The target is a DUF4145 domain-containing protein from Agrobacterium.

Target sequence: MGYGRYQGRDADQIFPAPKTAHEDIPEVARNFLQQAFNVLNAPDAAAMVAGSAVDAMLKNKGYMKDSLYTRIDQALKDGVLTQGMADWAHSVRLGSNRPRHADAEKPHVSHEEAKISVEFAEALGHFLFVLTARVERGIADAQGAK

Starting binder: DDFVDKLFDIFRERFRPYFSEETLQEIKKDLREAFDGFERIGEKAGKLSEEEVEEAMYKKFMSLMEAAKKLAKKRKERKERKQ

All structures here are computed, and each change in binding reflects a prediction about that variant's interface rather than a measurement.

Problem: The first step makes two replacements in the binder, L31F+R75Q. L31, in helix 2, rests against the target's L131, while R75, in helix 3, touches and hydrogen-bonds to the target's Q143. What do a larger hydrophobic side chain and a neutral amide do here?

Solution: Predicted affinity stays about the same, so the starting binder remains the incumbent, the best design so far and the base for the next step. F31 still meets target L131, and Q75 touches target Q143 without the hydrogen bond. That bond may matter little, unless the two replacements offset each other.

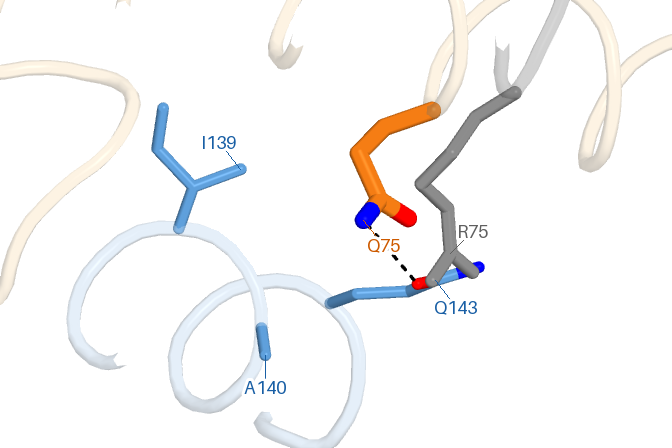
R75Q near target I139, A140 and Q143, with the old binder laid onto the new pose, the old side chain gray, the new one orange and target residues blue. Here and below, any dashes link polar atoms that lie close in one sampled model; only those that persist from model to model count as bonds in the text.

Problem: Binder I41, in helix 2, lies against target W88, E119 and F120. What happens when I41N makes it polar?

Solution: The modelled interaction is essentially unchanged, and the incumbent stays. N41 keeps only target E119, and binder K44 loses its salt bridge to that residue. Meanwhile, binder F38 picks up target W88 and binder A45 shifts from W88 to target I116, so neighbors may be compensating.

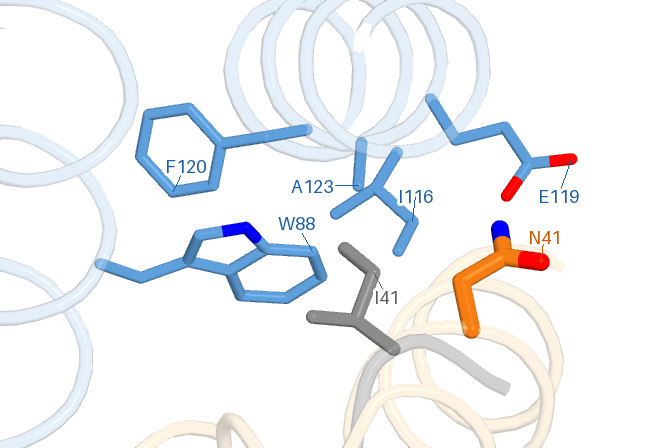
I41N with target W88, I116, E119, F120 and A123.

Problem: Binder F11, in helix 1, contacts target V135, and the binder's loop residue Y18 grazes target G138 and A142. How does F11L+Y18F fare, removing a ring from one and a hydroxyl from the other?

Solution: No real change in affinity is expected, and the pair is not adopted. L11 has no consistent target contact, and F18 is as peripheral as the tyrosine was. The contact from position 11 appears dispensable in this setting.

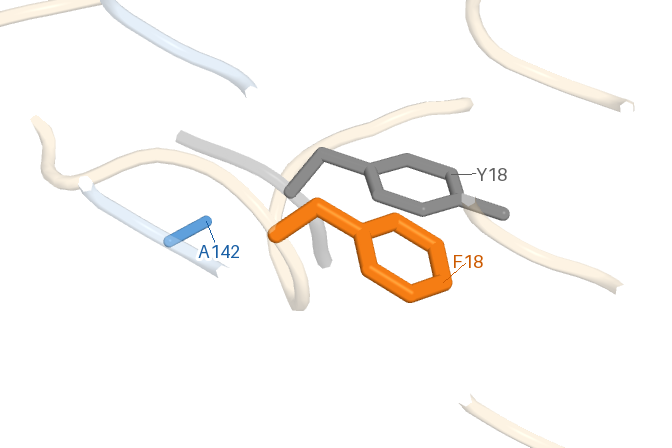
Y18F beside target A142.

Problem: Binder A56, in helix 3, nestles against target T82, M85 and F127. What does A56P do?

Solution: It is expected to reduce affinity, so alanine stays. The binder can no longer be placed reliably on the target, which leaves its new contacts unknown. Proline lacks the backbone NH that helices use for hydrogen bonding, and it may distort this stretch of the binding face.

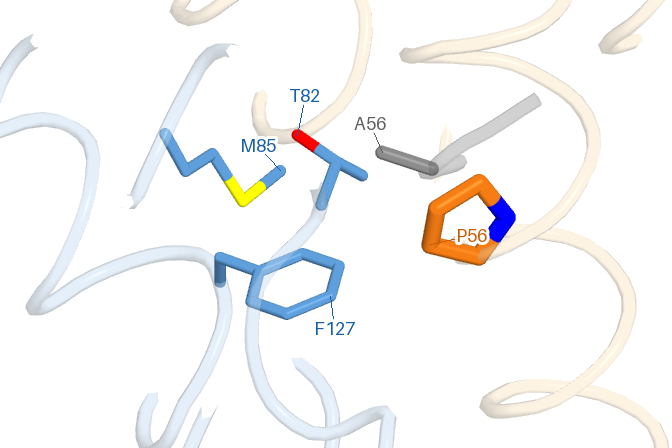
A56P with target T82, M85 and F127.

Problem: Binder E26, in helix 2, lies along target R134 and forms a salt bridge with it. Binder K47, in a loop, leans on target W88 and hydrogen-bonds to target S91. What follows from E26S+K47R?

Solution: The modelled interaction gets weaker, with no dependable pose, and both replacements are dropped. Serine cannot form a salt bridge, and arginine's broad tip may fit poorly where lysine sat. Either or both could be responsible.

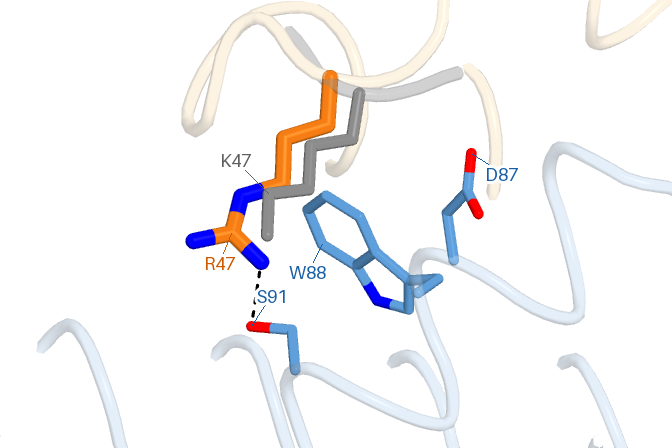
K47R near target D87, W88 and S91.

Problem: Binder D30, in helix 2, touches target V130 and L131 and makes its own salt bridge to R134. D30E keeps the charge and adds one methylene group. Does the length matter?

Solution: Predicted affinity falls, and aspartate is retained. The pose is too uncertain to read contacts from. Since the charge is the same, the likely issue is reach or shape: glutamate may hold its carboxylate in a less suitable place.

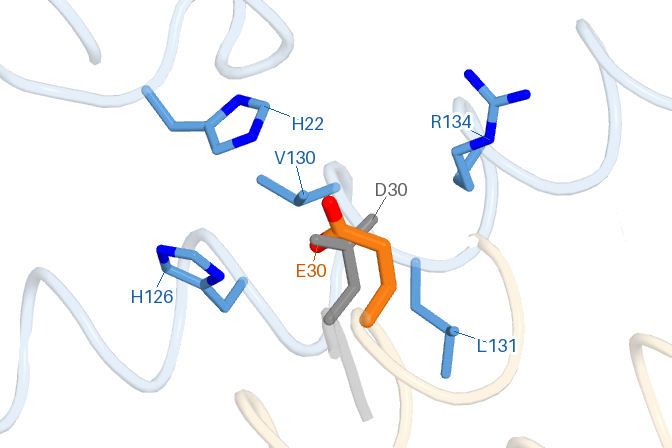
D30E with target H22, H126, V130, L131 and R134.

Problem: K47H changes only the binder's loop lysine, which meets target W88 and S91. How does histidine compare?

Solution: This replacement is expected to reduce affinity and is set aside. No trustworthy pose emerges, but histidine is shorter and mostly neutral, so it may be unable to lie along the tryptophan and also reach the serine. A preference for lysine's slender chain would fit the step containing K47R as well.

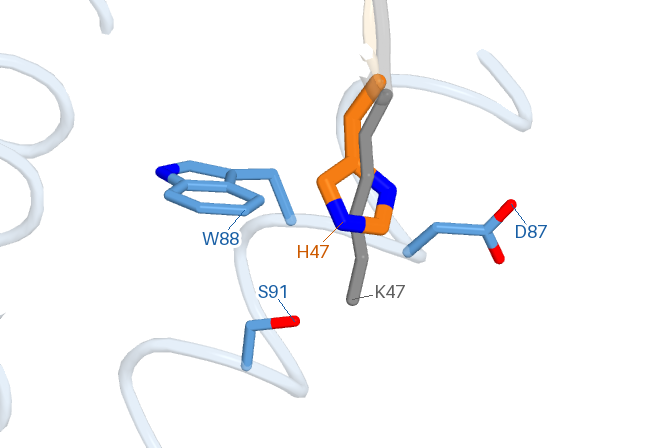
K47H near target D87, W88 and S91.

Problem: R75L puts a hydrophobic side chain in place of the binder's helix 3 arginine, which hydrogen-bonds to target Q143. What is the effect?

Solution: The modelled interaction holds level, and the incumbent is unchanged. L75 touches target A142 and Q143, while contacts elsewhere are both gained and lost. Glutamine and leucine each give up the hydrogen bond at no evident cost, suggesting that this position is tolerant.

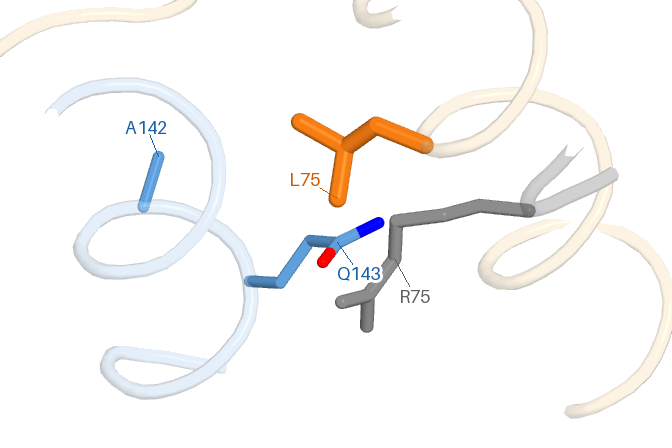
R75L beside target A142 and Q143, with the old binder laid onto the new pose.

Problem: Binder L31 sits on target L131, and binder E52, in helix 3, only brushes target G84. What comes of L31V+E52K, which shortens one and reverses the charge of the other?

Solution: A weaker modelled interaction, so neither is kept. The binder's placement is uncertain. Valine has less reach than leucine or phenylalanine and suits helices less well, but the charge reversal could equally explain the loss.

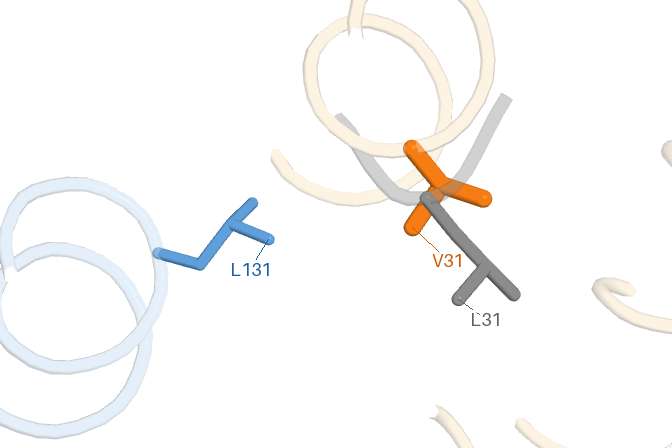
L31V beside target L131.

Problem: Binder F38, in helix 2, fits into a hydrophobic patch formed by target M85, F120, A123 and F127. How does the design respond to F38L?

Solution: Expected affinity hardly moves, and phenylalanine stays. L38 only skims target M85 and A123, while binder A45 gains target I116. The contacts do not explain why losing so much packing costs so little.

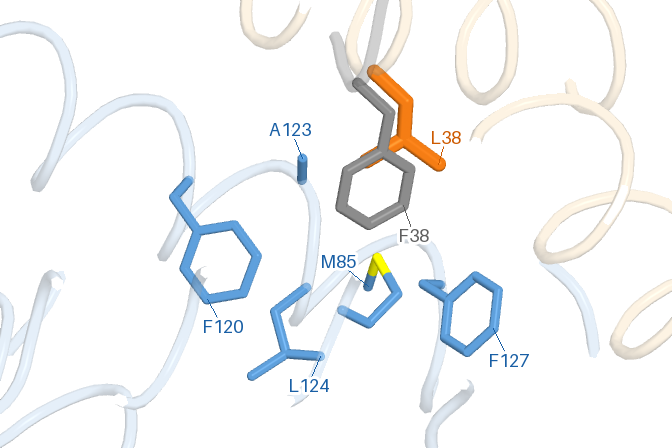
F38L among target M85, F120, A123, L124 and F127.

Problem: In helix 3, binder K60 rests on target F127 and hydrogen-bonds to both its backbone and target T132. Farther along, binder L71 meets target I139. What do the conservative replacements K60R+L71I bring?

Solution: Together they are expected to reduce affinity, and they are discarded. There is no reliable pose to inspect. Arginine may not reproduce lysine's hydrogen-bond geometry, or isoleucine, which branches close to the backbone, may pack differently. This step cannot separate the two.

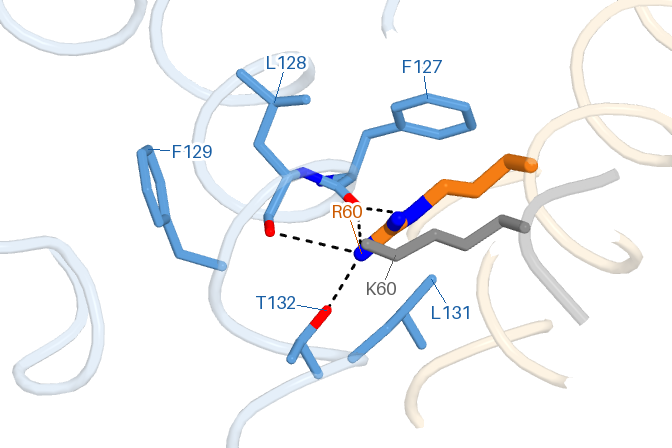
K60R with target F127, L128, F129, L131 and T132.

Problem: Binder I27, in helix 2, contacts target R134 and V135. I27L keeps the size and moves the side chain's branch point outward. Does that register?

Solution: The modelled interaction gets stronger, and the I27L design becomes the incumbent. L27 touches the same target residues. Elsewhere, binder A45 gains target I116, binder D30 loses target V130, and binder R40 no longer sits near the like-charged target K19. Leucine may fit more comfortably or steady the helix, though the contacts do not single out a cause.

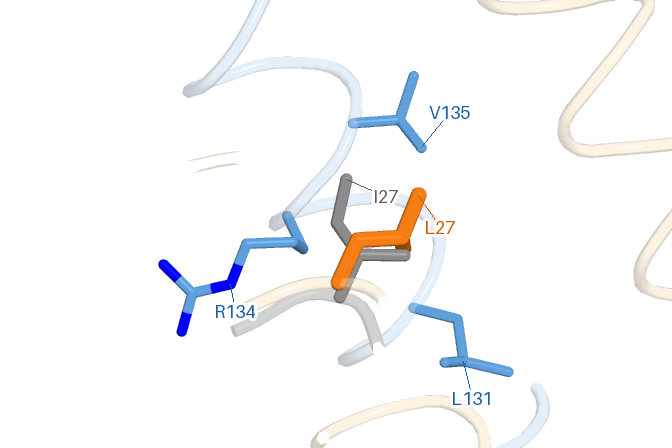
I27L with target L131, R134 and V135.

Problem: In the new incumbent, binder L48 sits in the loop between helices 2 and 3 and touches target G84. What does the longer, unbranched side chain of L48M do?

Solution: It is expected to enhance affinity greatly, and L48M joins I27L in the incumbent. M48 reaches target G84, M85 and W88, and binder F38 now meets W88 too. Flexible methionine probably fills this hydrophobic corner more completely. The gain comes even though binder K44 loses its salt bridge to target E119 and binder F11 leaves target V135.

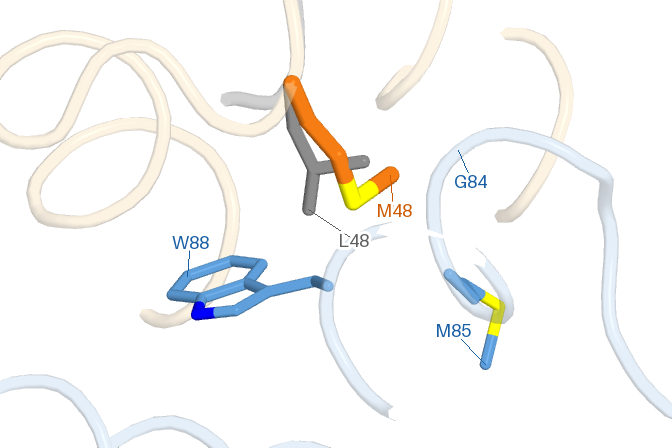
L48M with target G84, M85 and W88.

Problem: Binder E55, in helix 3, has no persistent contact with the target. Does reversing its charge with E55K make a difference?

Solution: The modelled interaction weakens, so glutamate remains. K55 has no lasting contact either, but binder F38 loses target W88 and binder K44 comes near the like-charged target K115, even as some other packing is gained. The effect seems indirect, perhaps acting through the binder's charge distribution.

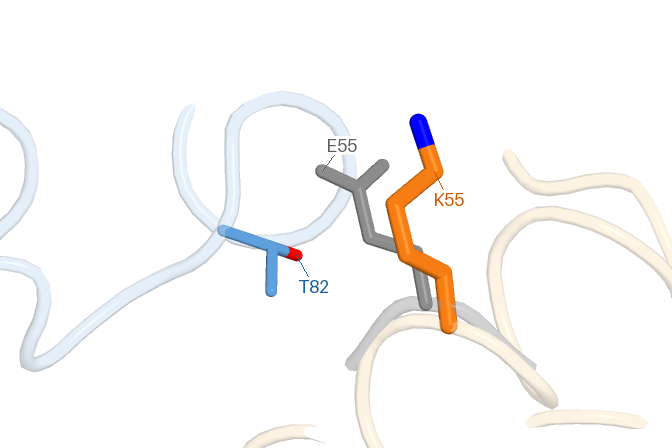
E55K near target T82.

Problem: In the incumbent, binder A68 in helix 3 only just reaches target V135 and I139. What happens when A68L offers these hydrophobic residues a larger partner?

Solution: Predicted affinity drops sharply, and alanine is kept. L68 does press against both, but binder R75 loses target Q143 and binder F38 loses target W88. The added bulk may wedge the helix out of position, buying local contact at the expense of the wider fit.

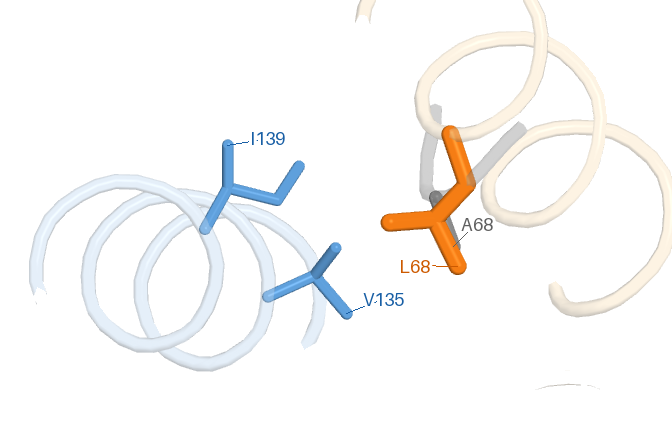
A68L beside target V135 and I139.

Problem: The binder's loop residue F19 covers target V135, G138 and I139, while binder A67, in helix 3, makes no regular target contact. How does F19M+A67L turn out?

Solution: The pair is expected to enhance affinity, and both enter the incumbent. M19 keeps target G138 and I139, L67 takes up target V135, and binder F11 returns to V135, although binder L64 loses target T132. Redistributing the hydrophobic bulk may cover this surface better, but neither replacement can be credited alone.

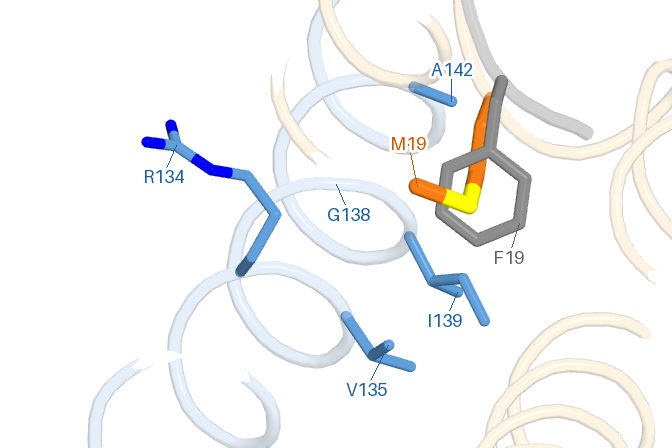
F19M with target R134, V135, G138, I139 and A142.

Problem: Binder K59, in helix 3, makes glancing contact with target T82. What does K59R change?

Solution: Little, as far as predicted affinity goes, and lysine stays. R59 settles against target T82, but this added contact apparently contributes little.

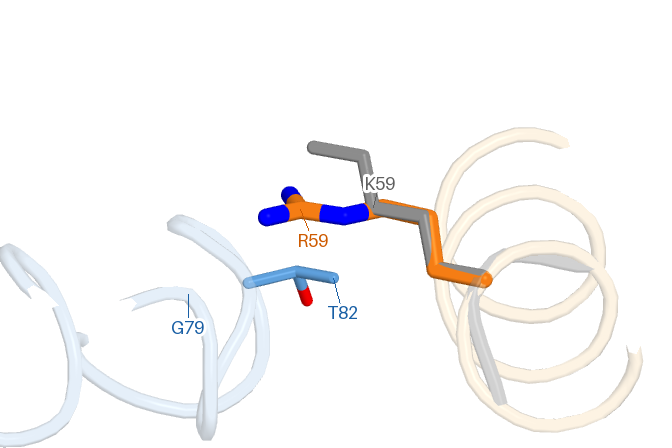
K59R near target G79 and T82.

Problem: Binder R40, in helix 2, has no stable target partner in the incumbent. Does removing most of its charge with R40H matter?

Solution: The modelled interaction is about as strong as before, and the incumbent stands. H40 also stays clear of the target, consistent with a position that has little role at the interface.

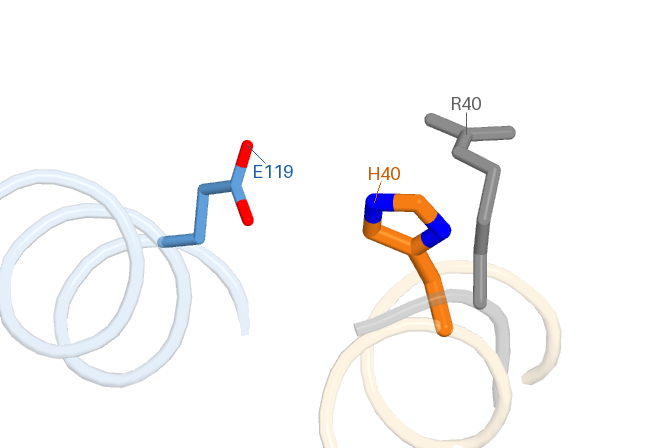
R40H near target E119.

The best design overall carries F19M+I27L+L48M+A67L. Its interface is predicted with confidence, and its modelled interaction is far stronger than that of the starting binder.

Final binder: DDFVDKLFDIFRERFRPYMSEETLQELKKDLREAFDGFERIGEKAGKMSEEEVEEAMYKKFMSLMELAKKLAKKRKERKERKQ

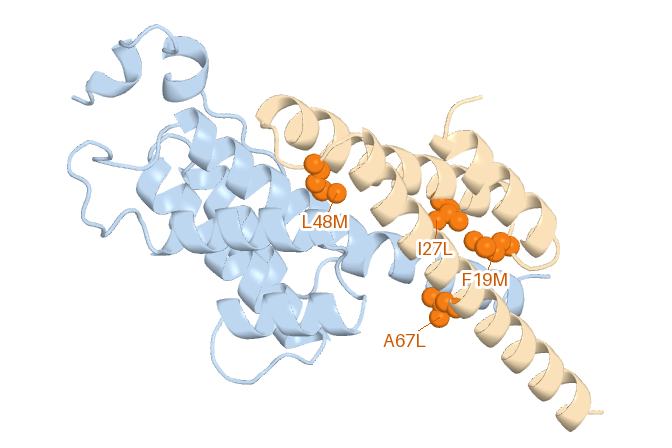
The final complex, with the target pale blue, the binder pale orange and side chains that differ from the start as orange spheres.

The predictions favor a binder that covers two largely hydrophobic areas of this target with side chains of the appropriate shape. At target G84, M85 and W88, they favor a flexible methionine at binder position 48, the largest gain from any step. Along target R134, V135, G138 and I139, they favor leucine at binder position 27, and methionine at 19 together with leucine at 67.

Among the binder's polar residues, the predictions support keeping the short acid D30 against target R134 and the lysine K47 against target W88 and S91. Binder K60, which hydrogen-bonds to target F127 and T132, also looks worth keeping, as do binder E26, L31 and L71, though these are tested only in pairs. Binder positions 38, 40, 41, 59 and 75 tolerate the replacements tried.

The predictions argue against proline at binder position 56, a bulky leucine at 68 and lysine in place of the acid at 55, with alanine preferred at both 56 and 68. On this target, modelled affinity seems to depend more on how well the side chains fit together than on how many contacts any one of them makes.